# Reading a minibinder's interface with a RidA family protein

The starting design is a 63-residue minibinder that lays two helices and their connecting loop against a RidA family protein from a Chloroflexota bacterium. All structures and effects on binding here are a model's informed guesses, not measurements.

Target: MEFIDPPGLWKAPRYANIVVAGEFAFIAGQTAFDEQGNVVGVGDIDAQCERALQNLMICLRAVKATPQDIVKVTNYVTDRAYLARLVEARNRIIGELRTASTAVVSGLARDTLLVEVDAIAHLGRR

Starting design: SEEEADWLAMKVESIARDAPSERSAAIGYAFLLAHFLGRDVSSEGLSVEEKVALLRRRIEELR

Computed backbone of the complex, before any changes:
Amino acid sequence: MEFIDPPGLWKAPRYANIVVAGEFAFIAGQTAFDEQGNVVGVGDIDAQCERALQNLMICLRAVKATPQDIVKVTNYVTDRAYLARLVEARNRIIGELRTASTAVVSGLARDTLLVEVDAIAHLGRR
Amino acid sequence: SEEEADWLAMKVESIARDAPSERSAAIGYAFLLAHFLGRDVSSEGLSVEEKVALLRRRIEELR
Repeated sequence: MEFIDPPGLWKAPRYANIVVAGEFAFIAGQTAFDEQGNVVGVGDIDAQCERALQNLMICLRAVKATPQDIVKVTNYVTDRAYLARLVEARNRIIGELRTASTAVVSGLARDTLLVEVDAIAHLGRR
Repeated sequence: SEEEADWLAMKVESIARDAPSERSAAIGYAFLLAHFLGRDVSSEGLSVEEKVALLRRRIEELR
């Protein structure tokens, strides 16, 4: 297995941002963290969606994946009303996806986080 | 190399096959252009067809 923490992402002490195992990349939940682990856009769902998706894009670039390589996405929001905002931001930033998808309303690891997105990408042969 | 060229060709074909819209395909091709040509094409106004043409030229260069 290969463990990757790209430049531009917070290097969390207890997990890797990306694990590559065989032909798949497992992308840890991306949130509105800046590189120092501070939450960007407190109280601002659109700013948090933007930053979380920029962080997801960093992960895709780090493994030379495109959005079309995503086979599964899991969306977490703290309020049901945020799901449409997240889907709209995702479509704008990484494009519409033909992927397996889960959406959950739940609390997140910090009380100032509003959204989190994890993904699995199929890399194929490398 | 032939291997790199084959990989890039497969990725271009996968985007054409699997992207649900022309806009989604354009985003995928832009990722490939950044990876293989070092080009941020978001400001260049290239059509989907122009992006594919650049990628196909790169495929031939890699062979």

On the binder's first helix, Lys11 forms a salt bridge with target Asp69, and Ile15 rests against target Gln68. The second helix sets Ile27 against target Ile94, Leu32 against target Thr66, and Phe31 among target Met57, Leu60, Arg61, Thr66 and Pro67. Each round changes the template, meaning the best design so far, and is judged against it.

## Round 1: W7Y + H35Y

Does binding go up, go down or stay flat after W7Y + H35Y?

Prediction: Up, and this variant becomes the template. On the second helix, Tyr35 keeps histidine's contacts with target Arg61 and Lys64 and its hydrogen bond to the Ala65 backbone, while also pressing against Ala65. On the first, Tyr7 gives up tryptophan's bond to the target Arg125 backbone and only grazes the surface. The larger ring at 35 may explain the gain, though neither change is isolated.

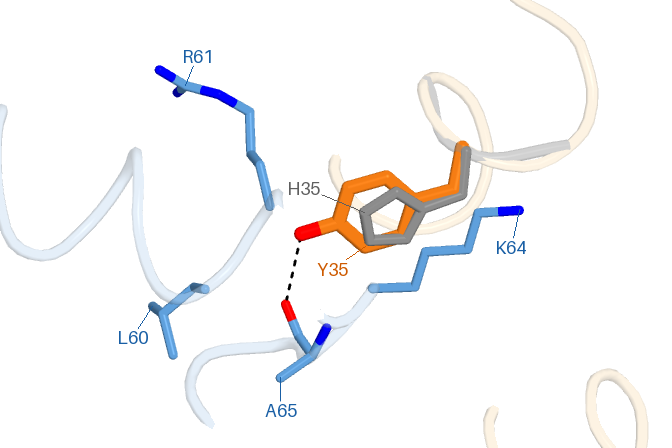
H35Y beside target Leu60, Arg61, Lys64 and Ala65, with the old side chain gray, the new one orange and the target blue. The close-ups each come from a single predicted structure, whose polar contacts are dashed; only those that persist from model to model count as bonds in the text.

## Round 2: P20G + F31Y

Would P20G + F31Y be preferred over the template for engaging the target?

Prediction: No, the template binds far better. The variant finds no reliable placement. Glycine removes the loop proline that lay against target Glu96, while tyrosine brings a hydroxyl into Phe31's largely nonpolar site. Either a floppier loop or a buried polar group could be responsible.

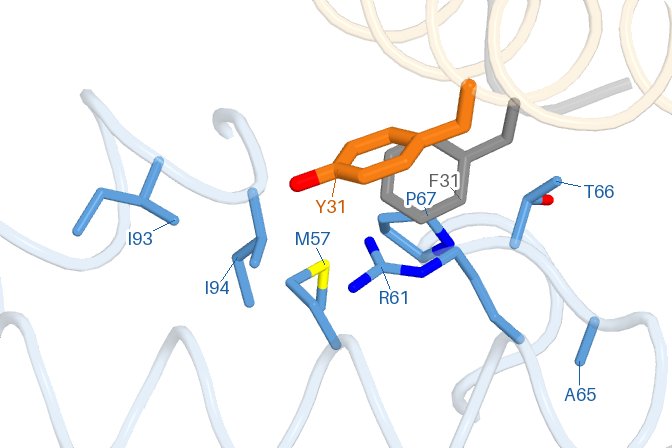
F31Y among target Met57, Arg61, Thr66, Pro67 and Ile94.

## Round 3: Y7F + R23Y

Is Y7F + R23Y a stronger binder than the template, or a weaker one?

Prediction: Neither; it binds equivalently. Phe7 settles against target Arg126. Arg23, early in the second helix, bonded to the backbone of target Asn91 and Arg92; tyrosine keeps only the Arg92 bond but also leans on that residue, perhaps an even trade.

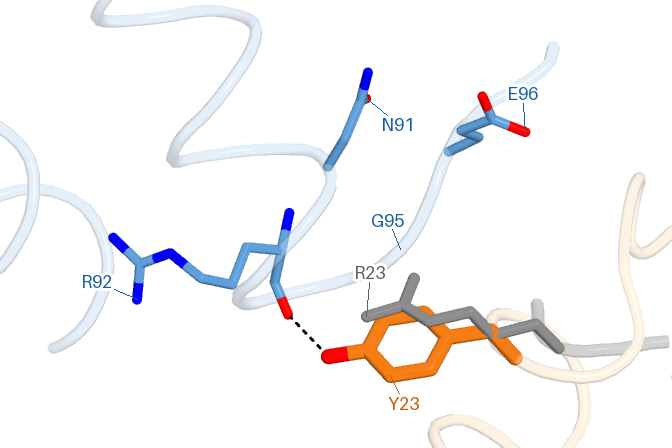
R23Y near target Asn91 and Arg92.

## Round 4: K11D + A25Y

Could you say whether K11D + A25Y binds more tightly or more loosely?

Prediction: Far more loosely, with no dependable pose. Aspartate replaces the salt bridge to target Asp69 with a likely repulsion. Tyrosine also adds bulk to the second helix where Ala25 just brushed target Gln68, so crowding may contribute.

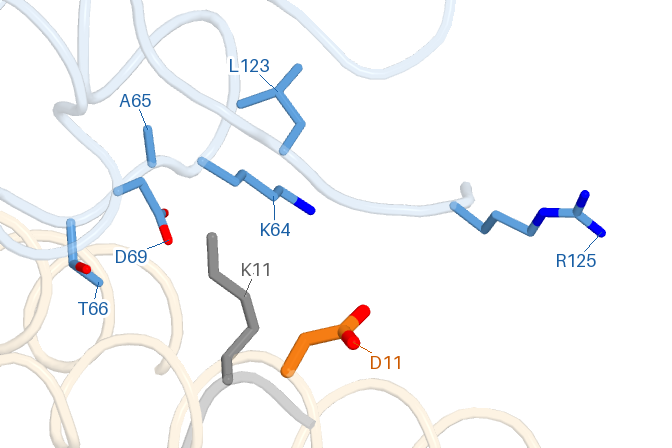
K11D laid onto the earlier pose, near target Asp69.

## Round 5: R23L + Y35M

Which tag fits R23L + Y35M: better, worse or tie?

Prediction: Much worse. The model cannot settle on a complex. Leucine cannot make Arg23's hydrogen bonds to target Asn91 and Arg92, and methionine lacks the hydroxyl Tyr35 offers near target Ala65. Losing polar anchors at both ends of the helix is a plausible cause.

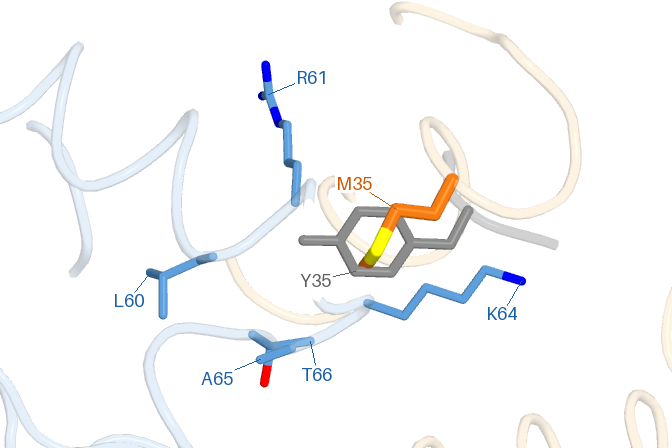
Y35M near target Leu60, Arg61, Lys64 and Ala65.

## Round 6: K11L + Y35L

Is binding up, down or flat after K11L + Y35L?

Prediction: Sharply down, and the placement is uncertain. Leu11 cannot pair with target Asp69, and Leu35 cannot hydrogen-bond through its side chain to target Ala65. Hydrophobic bulk seems a poor substitute for these interactions, although their separate costs are unknown.

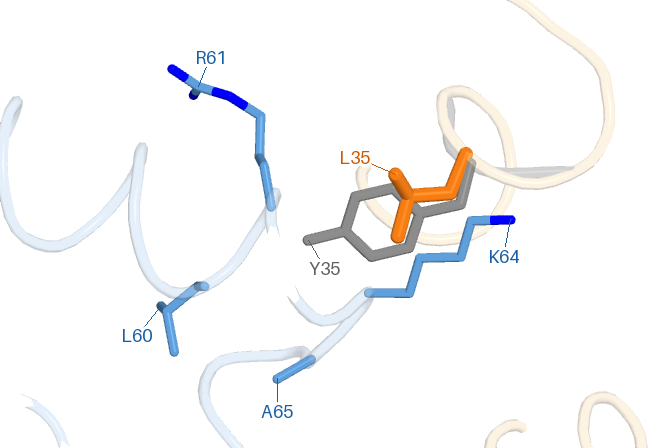
Y35L laid onto the earlier pose, near target Arg61, Lys64 and Ala65.

## Round 7: P20I + Y35H

Would you choose P20I + Y35H over the template?

Prediction: No, the template binds better. Ile20 keeps proline's contact with target Glu96 and adds Arg98, while Tyr7 moves against target Arg126. His35, however, retains only target Lys64, losing Arg61 and the Ala65 bond. Since histidine made that bond in the starting design, the altered loop may be shifting the helix.

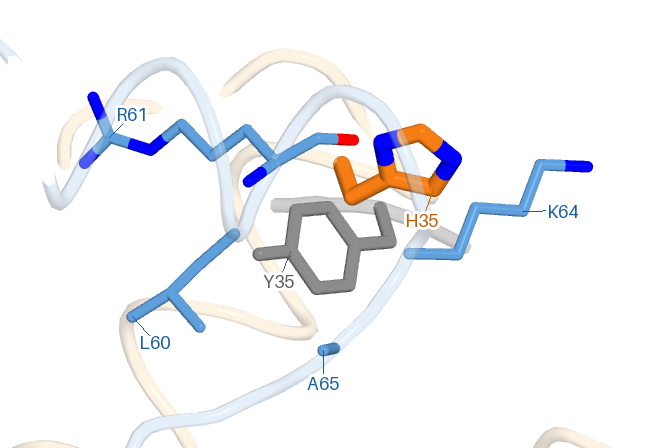
Y35H beside target Arg61, Lys64 and Ala65.

## Round 8: I15L + Y35W

Which describes I15L + Y35W, a stronger binder or a weaker one?

Prediction: A far weaker one. Leu15 meets target Gln68 as isoleucine did, but Trp35 keeps only target Lys64. Binder Ser24 loses its bond to Gln68, even as Tyr7 gains contacts with target Lys64 and Arg126. The bulky indole may be nudging the binder out of position.

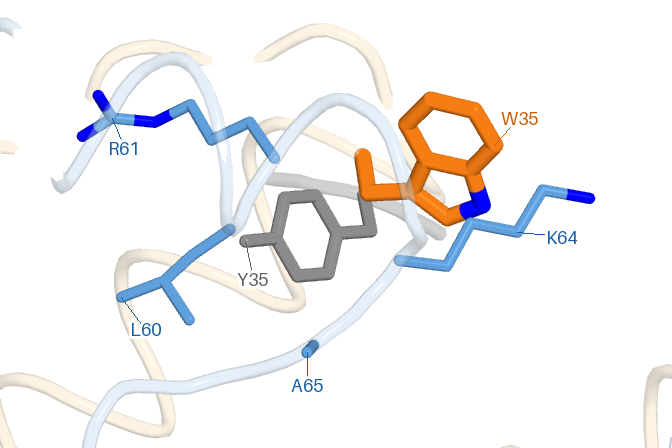
Y35W beside target Arg61, Lys64 and Ala65.

## Round 9: S14A + R23Y

Does S14A + R23Y hold the target more tightly or more loosely?

Prediction: Neither; it binds about as well. Position 14, on the first helix, makes no lasting contact as serine or alanine. Tyr23 again trades the bond to target Asn91 for packing against Arg92, whose backbone it still bonds. This second tie suggests that tyrosine can stand in for arginine here.

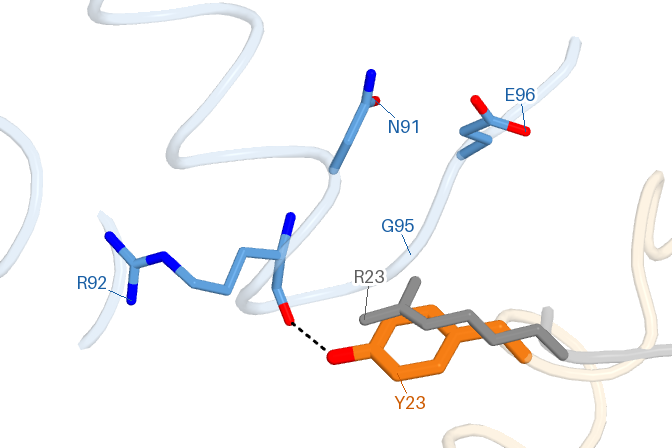
R23Y near target Asn91, Arg92, Gly95 and Glu96.

## Round 10: G28A + Y35E

Would you mark G28A + Y35E better, worse or tied?

Prediction: Worse. Where Gly28 on the second helix skimmed the surface, alanine presses against target Thr66 and Gln68. Glu35 keeps only target Lys64, losing the Ala65 bond. Binder Tyr7 and Pro20 gain contacts, but Ile15 and Ser24 let go of Gln68, perhaps because the added methyl acts as a wedge.

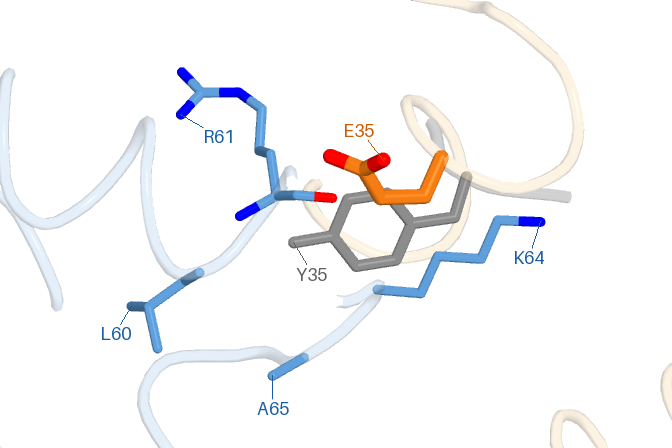
Y35E near target Arg61, Lys64 and Ala65.

## Round 11: S21N + Y35H

Up, down or flat: where does binding go after S21N + Y35H?

Prediction: Flat. In the loop, Asn21 hydrogen-bonds to target Glu96, which serine hardly reached. This time His35 preserves the contacts with target Arg61 and Lys64 and the bond to Ala65. The new loop bond may offset the smaller ring's lost packing against Ala65.

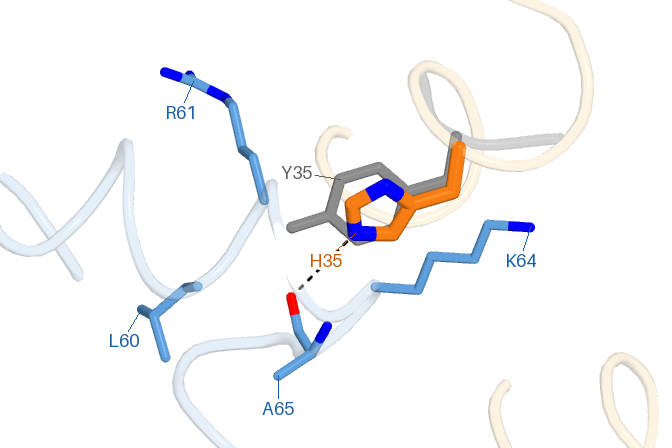
Y35H with target Leu60, Arg61, Lys64 and Ala65.

## Round 12: Y7F + A19T

Is Y7F + A19T preferable to the template?

Prediction: No, the template binds far better. No convincing complex emerges. Tyr7 only skimmed target Leu123, Arg125 and Arg126, and phenylalanine was tolerated there in round 3. Suspicion therefore falls on the loop, where branched threonine may not fit Ala19's space against target Gln68.

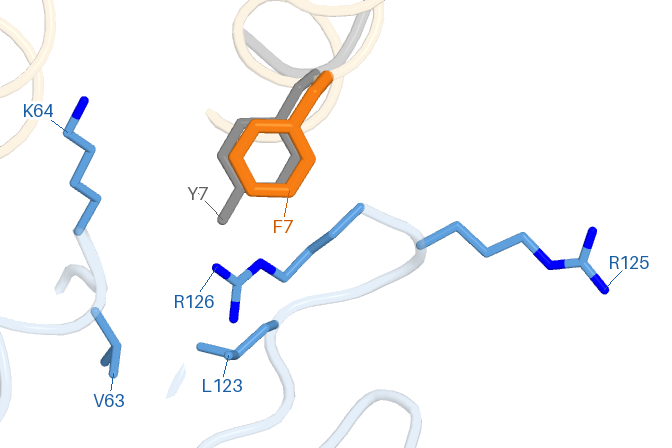
Y7F laid onto the earlier pose, near target Leu123, Arg125 and Arg126.

## Round 13: S21A + S24T

Does S21A + S24T make a stronger binder or a weaker one?

Prediction: A much weaker one, lacking a trustworthy pose. Ser21 had little contact with target Glu96, whereas Ser24 bonded both to the Glu96 backbone and, through its own backbone, to target Gln68. Threonine's extra methyl may crowd that junction, though losing Ser21 could also unsettle the start of the helix.

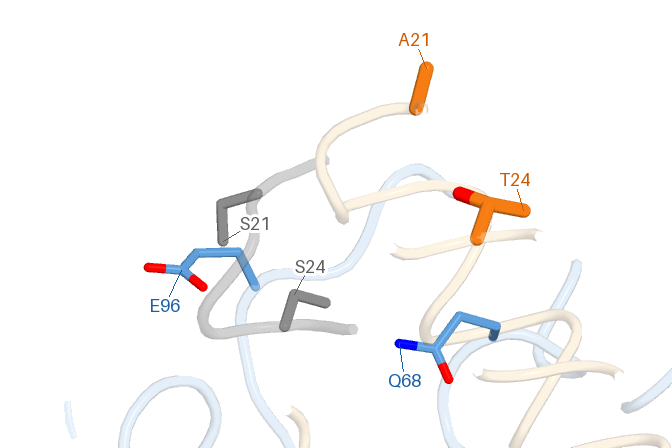
S24T and S21A laid onto the earlier pose, near target Gln68 and Glu96.

## Round 14: I27L + L32Q

Can you tell whether I27L + L32Q binds more tightly or more loosely?

Prediction: Much more loosely. The binder has no clear resting place. Leucine reshapes the side chain that met target Ile94, and glutamine puts a polar amide where Leu32 covered target Thr66. Either could spoil the second helix's nonpolar face.

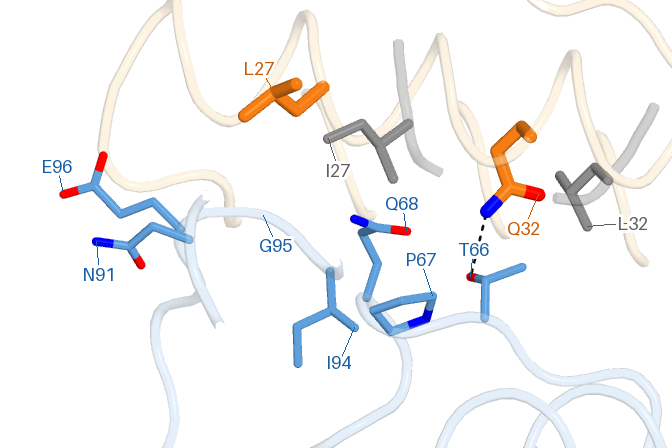
L32Q and I27L near target Thr66, Pro67, Gln68 and Ile94.

## Round 15: A19S + A34E

Better, worse or tie: which label suits A19S + A34E?

Prediction: Better, and both changes enter the template. Ser19 turns alanine's simple contact with target Gln68 into a hydrogen bond, without threonine's branching. On the second helix, Glu34 forms a salt bridge with target Arg61, where alanine had no regular partner. Binder Pro20 also picks up target Leu97. Both new polar pairings plausibly help.

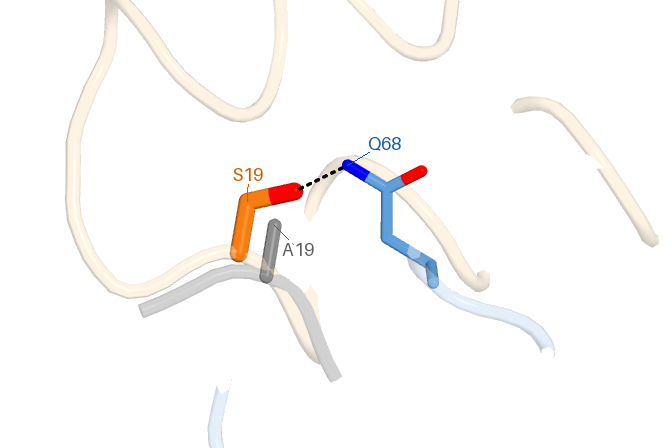
A19S beside target Gln68.

## Round 16: D18I + E22P

Does binding rise, fall or stay flat after D18I + E22P?

Prediction: It rises, making this variant the template. At the end of the first helix, Ile18 lies against target Gln68, with which aspartate had no steady contact. Position 22 stays off the target before and after, but proline may stiffen the start of the second helix. Their contributions cannot be separated.

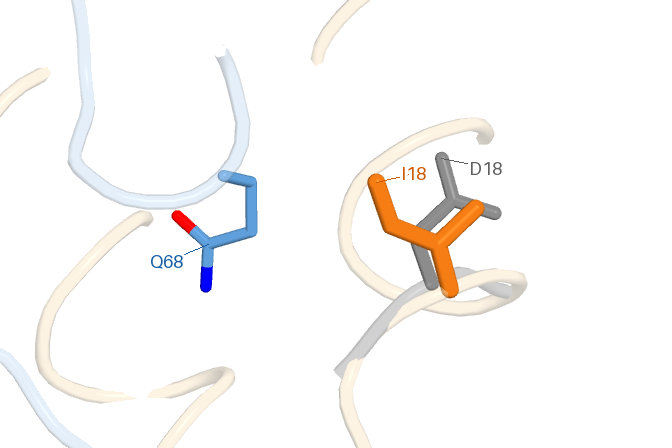
D18I beside target Gln68.

## Round 17: Y7W + E34D

Would Y7W + E34D be favored over the template?

Prediction: No, the template binds better. In this template Tyr7 hydrogen-bonds to target Arg126, whereas tryptophan merely rests against it. Asp34 keeps glutamate's charge but is one carbon shorter, and the salt bridge to target Arg61 fades to a glancing contact. Reach appears to matter alongside charge.

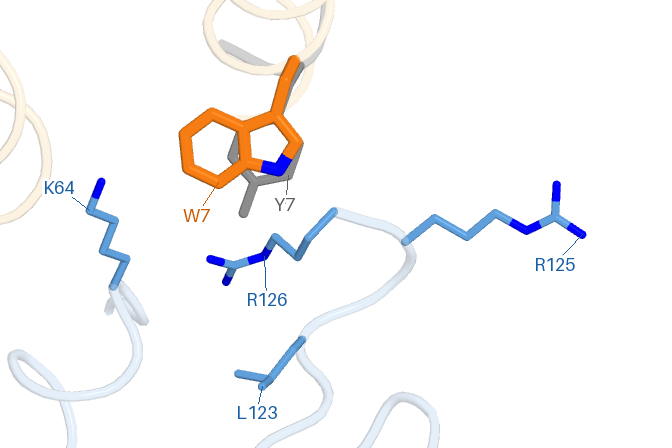
Y7W near target Leu123, Arg125 and Arg126.

## Round 18: K11N + I18H

Is K11N + I18H the stronger binder, or the weaker?

Prediction: The weaker by far. The binder adopts a different pose, in which Asn11 grazes target Thr112 and His18 lies against target Asn38. Losing both the salt bridge to target Asp69 and the packing against target Gln68 probably leaves too little to favor the original site.

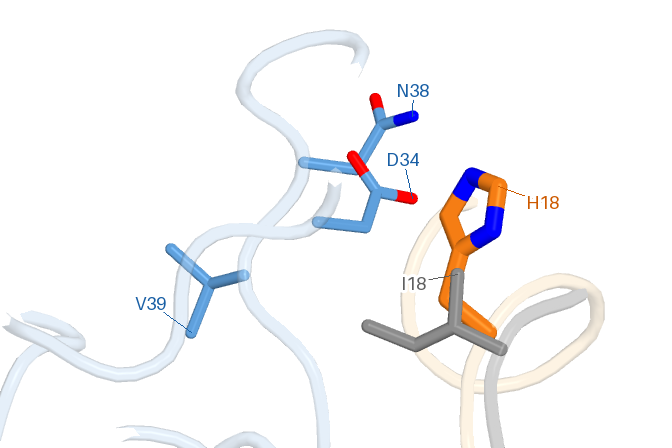
I18H near target Asp34, Asn38 and Val39, with the old binder laid onto the new pose.

## The resulting design

The best design comes from round 16 and carries W7Y + D18I + A19S + E22P + A34E + H35Y. It is predicted to bind far better than the start, with a confidently modelled interface.

Final design: SEEEADYLAMKVESIARISPSPRSAAIGYAFLLEYFLGRDVSSEGLSVEEKVALLRRRIEELR

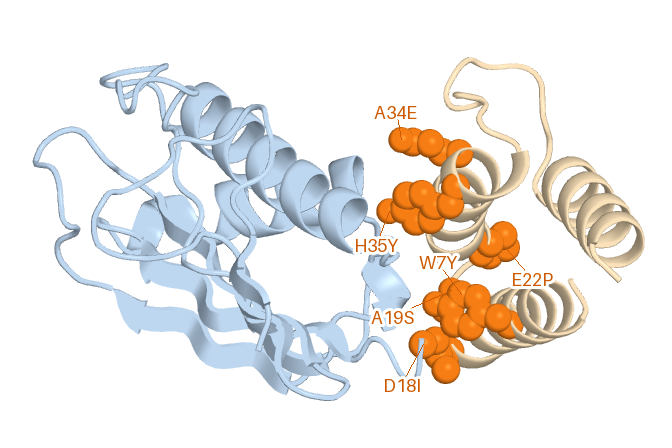
The final complex, with the target pale blue, the binder pale orange and side chains that differ from the start as orange spheres.

## What this target wants

The predictions favor a nonpolar face on the binder's second helix: Ile27 against target Ile94, Leu32 against target Thr66, and Phe31 in the patch around target Met57, Leu60 and Pro67. Around it they favor complementary charges with enough reach, Lys11 for target Asp69 and Glu34 for target Arg61.

Exposed target backbone suits hydrogen-bonding side chains: arginine or tyrosine at binder position 23, serine at 24, and tyrosine at 35, where histidine is sometimes tolerated. Target Gln68 is a hub, met by binder Ile15, Ile18, Ser19 and Ser24. Nearby, binder Pro20 covers target Glu96 and Leu97, while Tyr7 reaches target Arg126 at the edge.

Because changes come in pairs, the warnings are inferences. The predictions disfavor removing the positive charge at binder position 11, replacing Pro20, adding bulk at 19, 24, 25 or 28, making 31 or 32 polar, shortening Glu34, and placing leucine, methionine, tryptophan or glutamate at 35.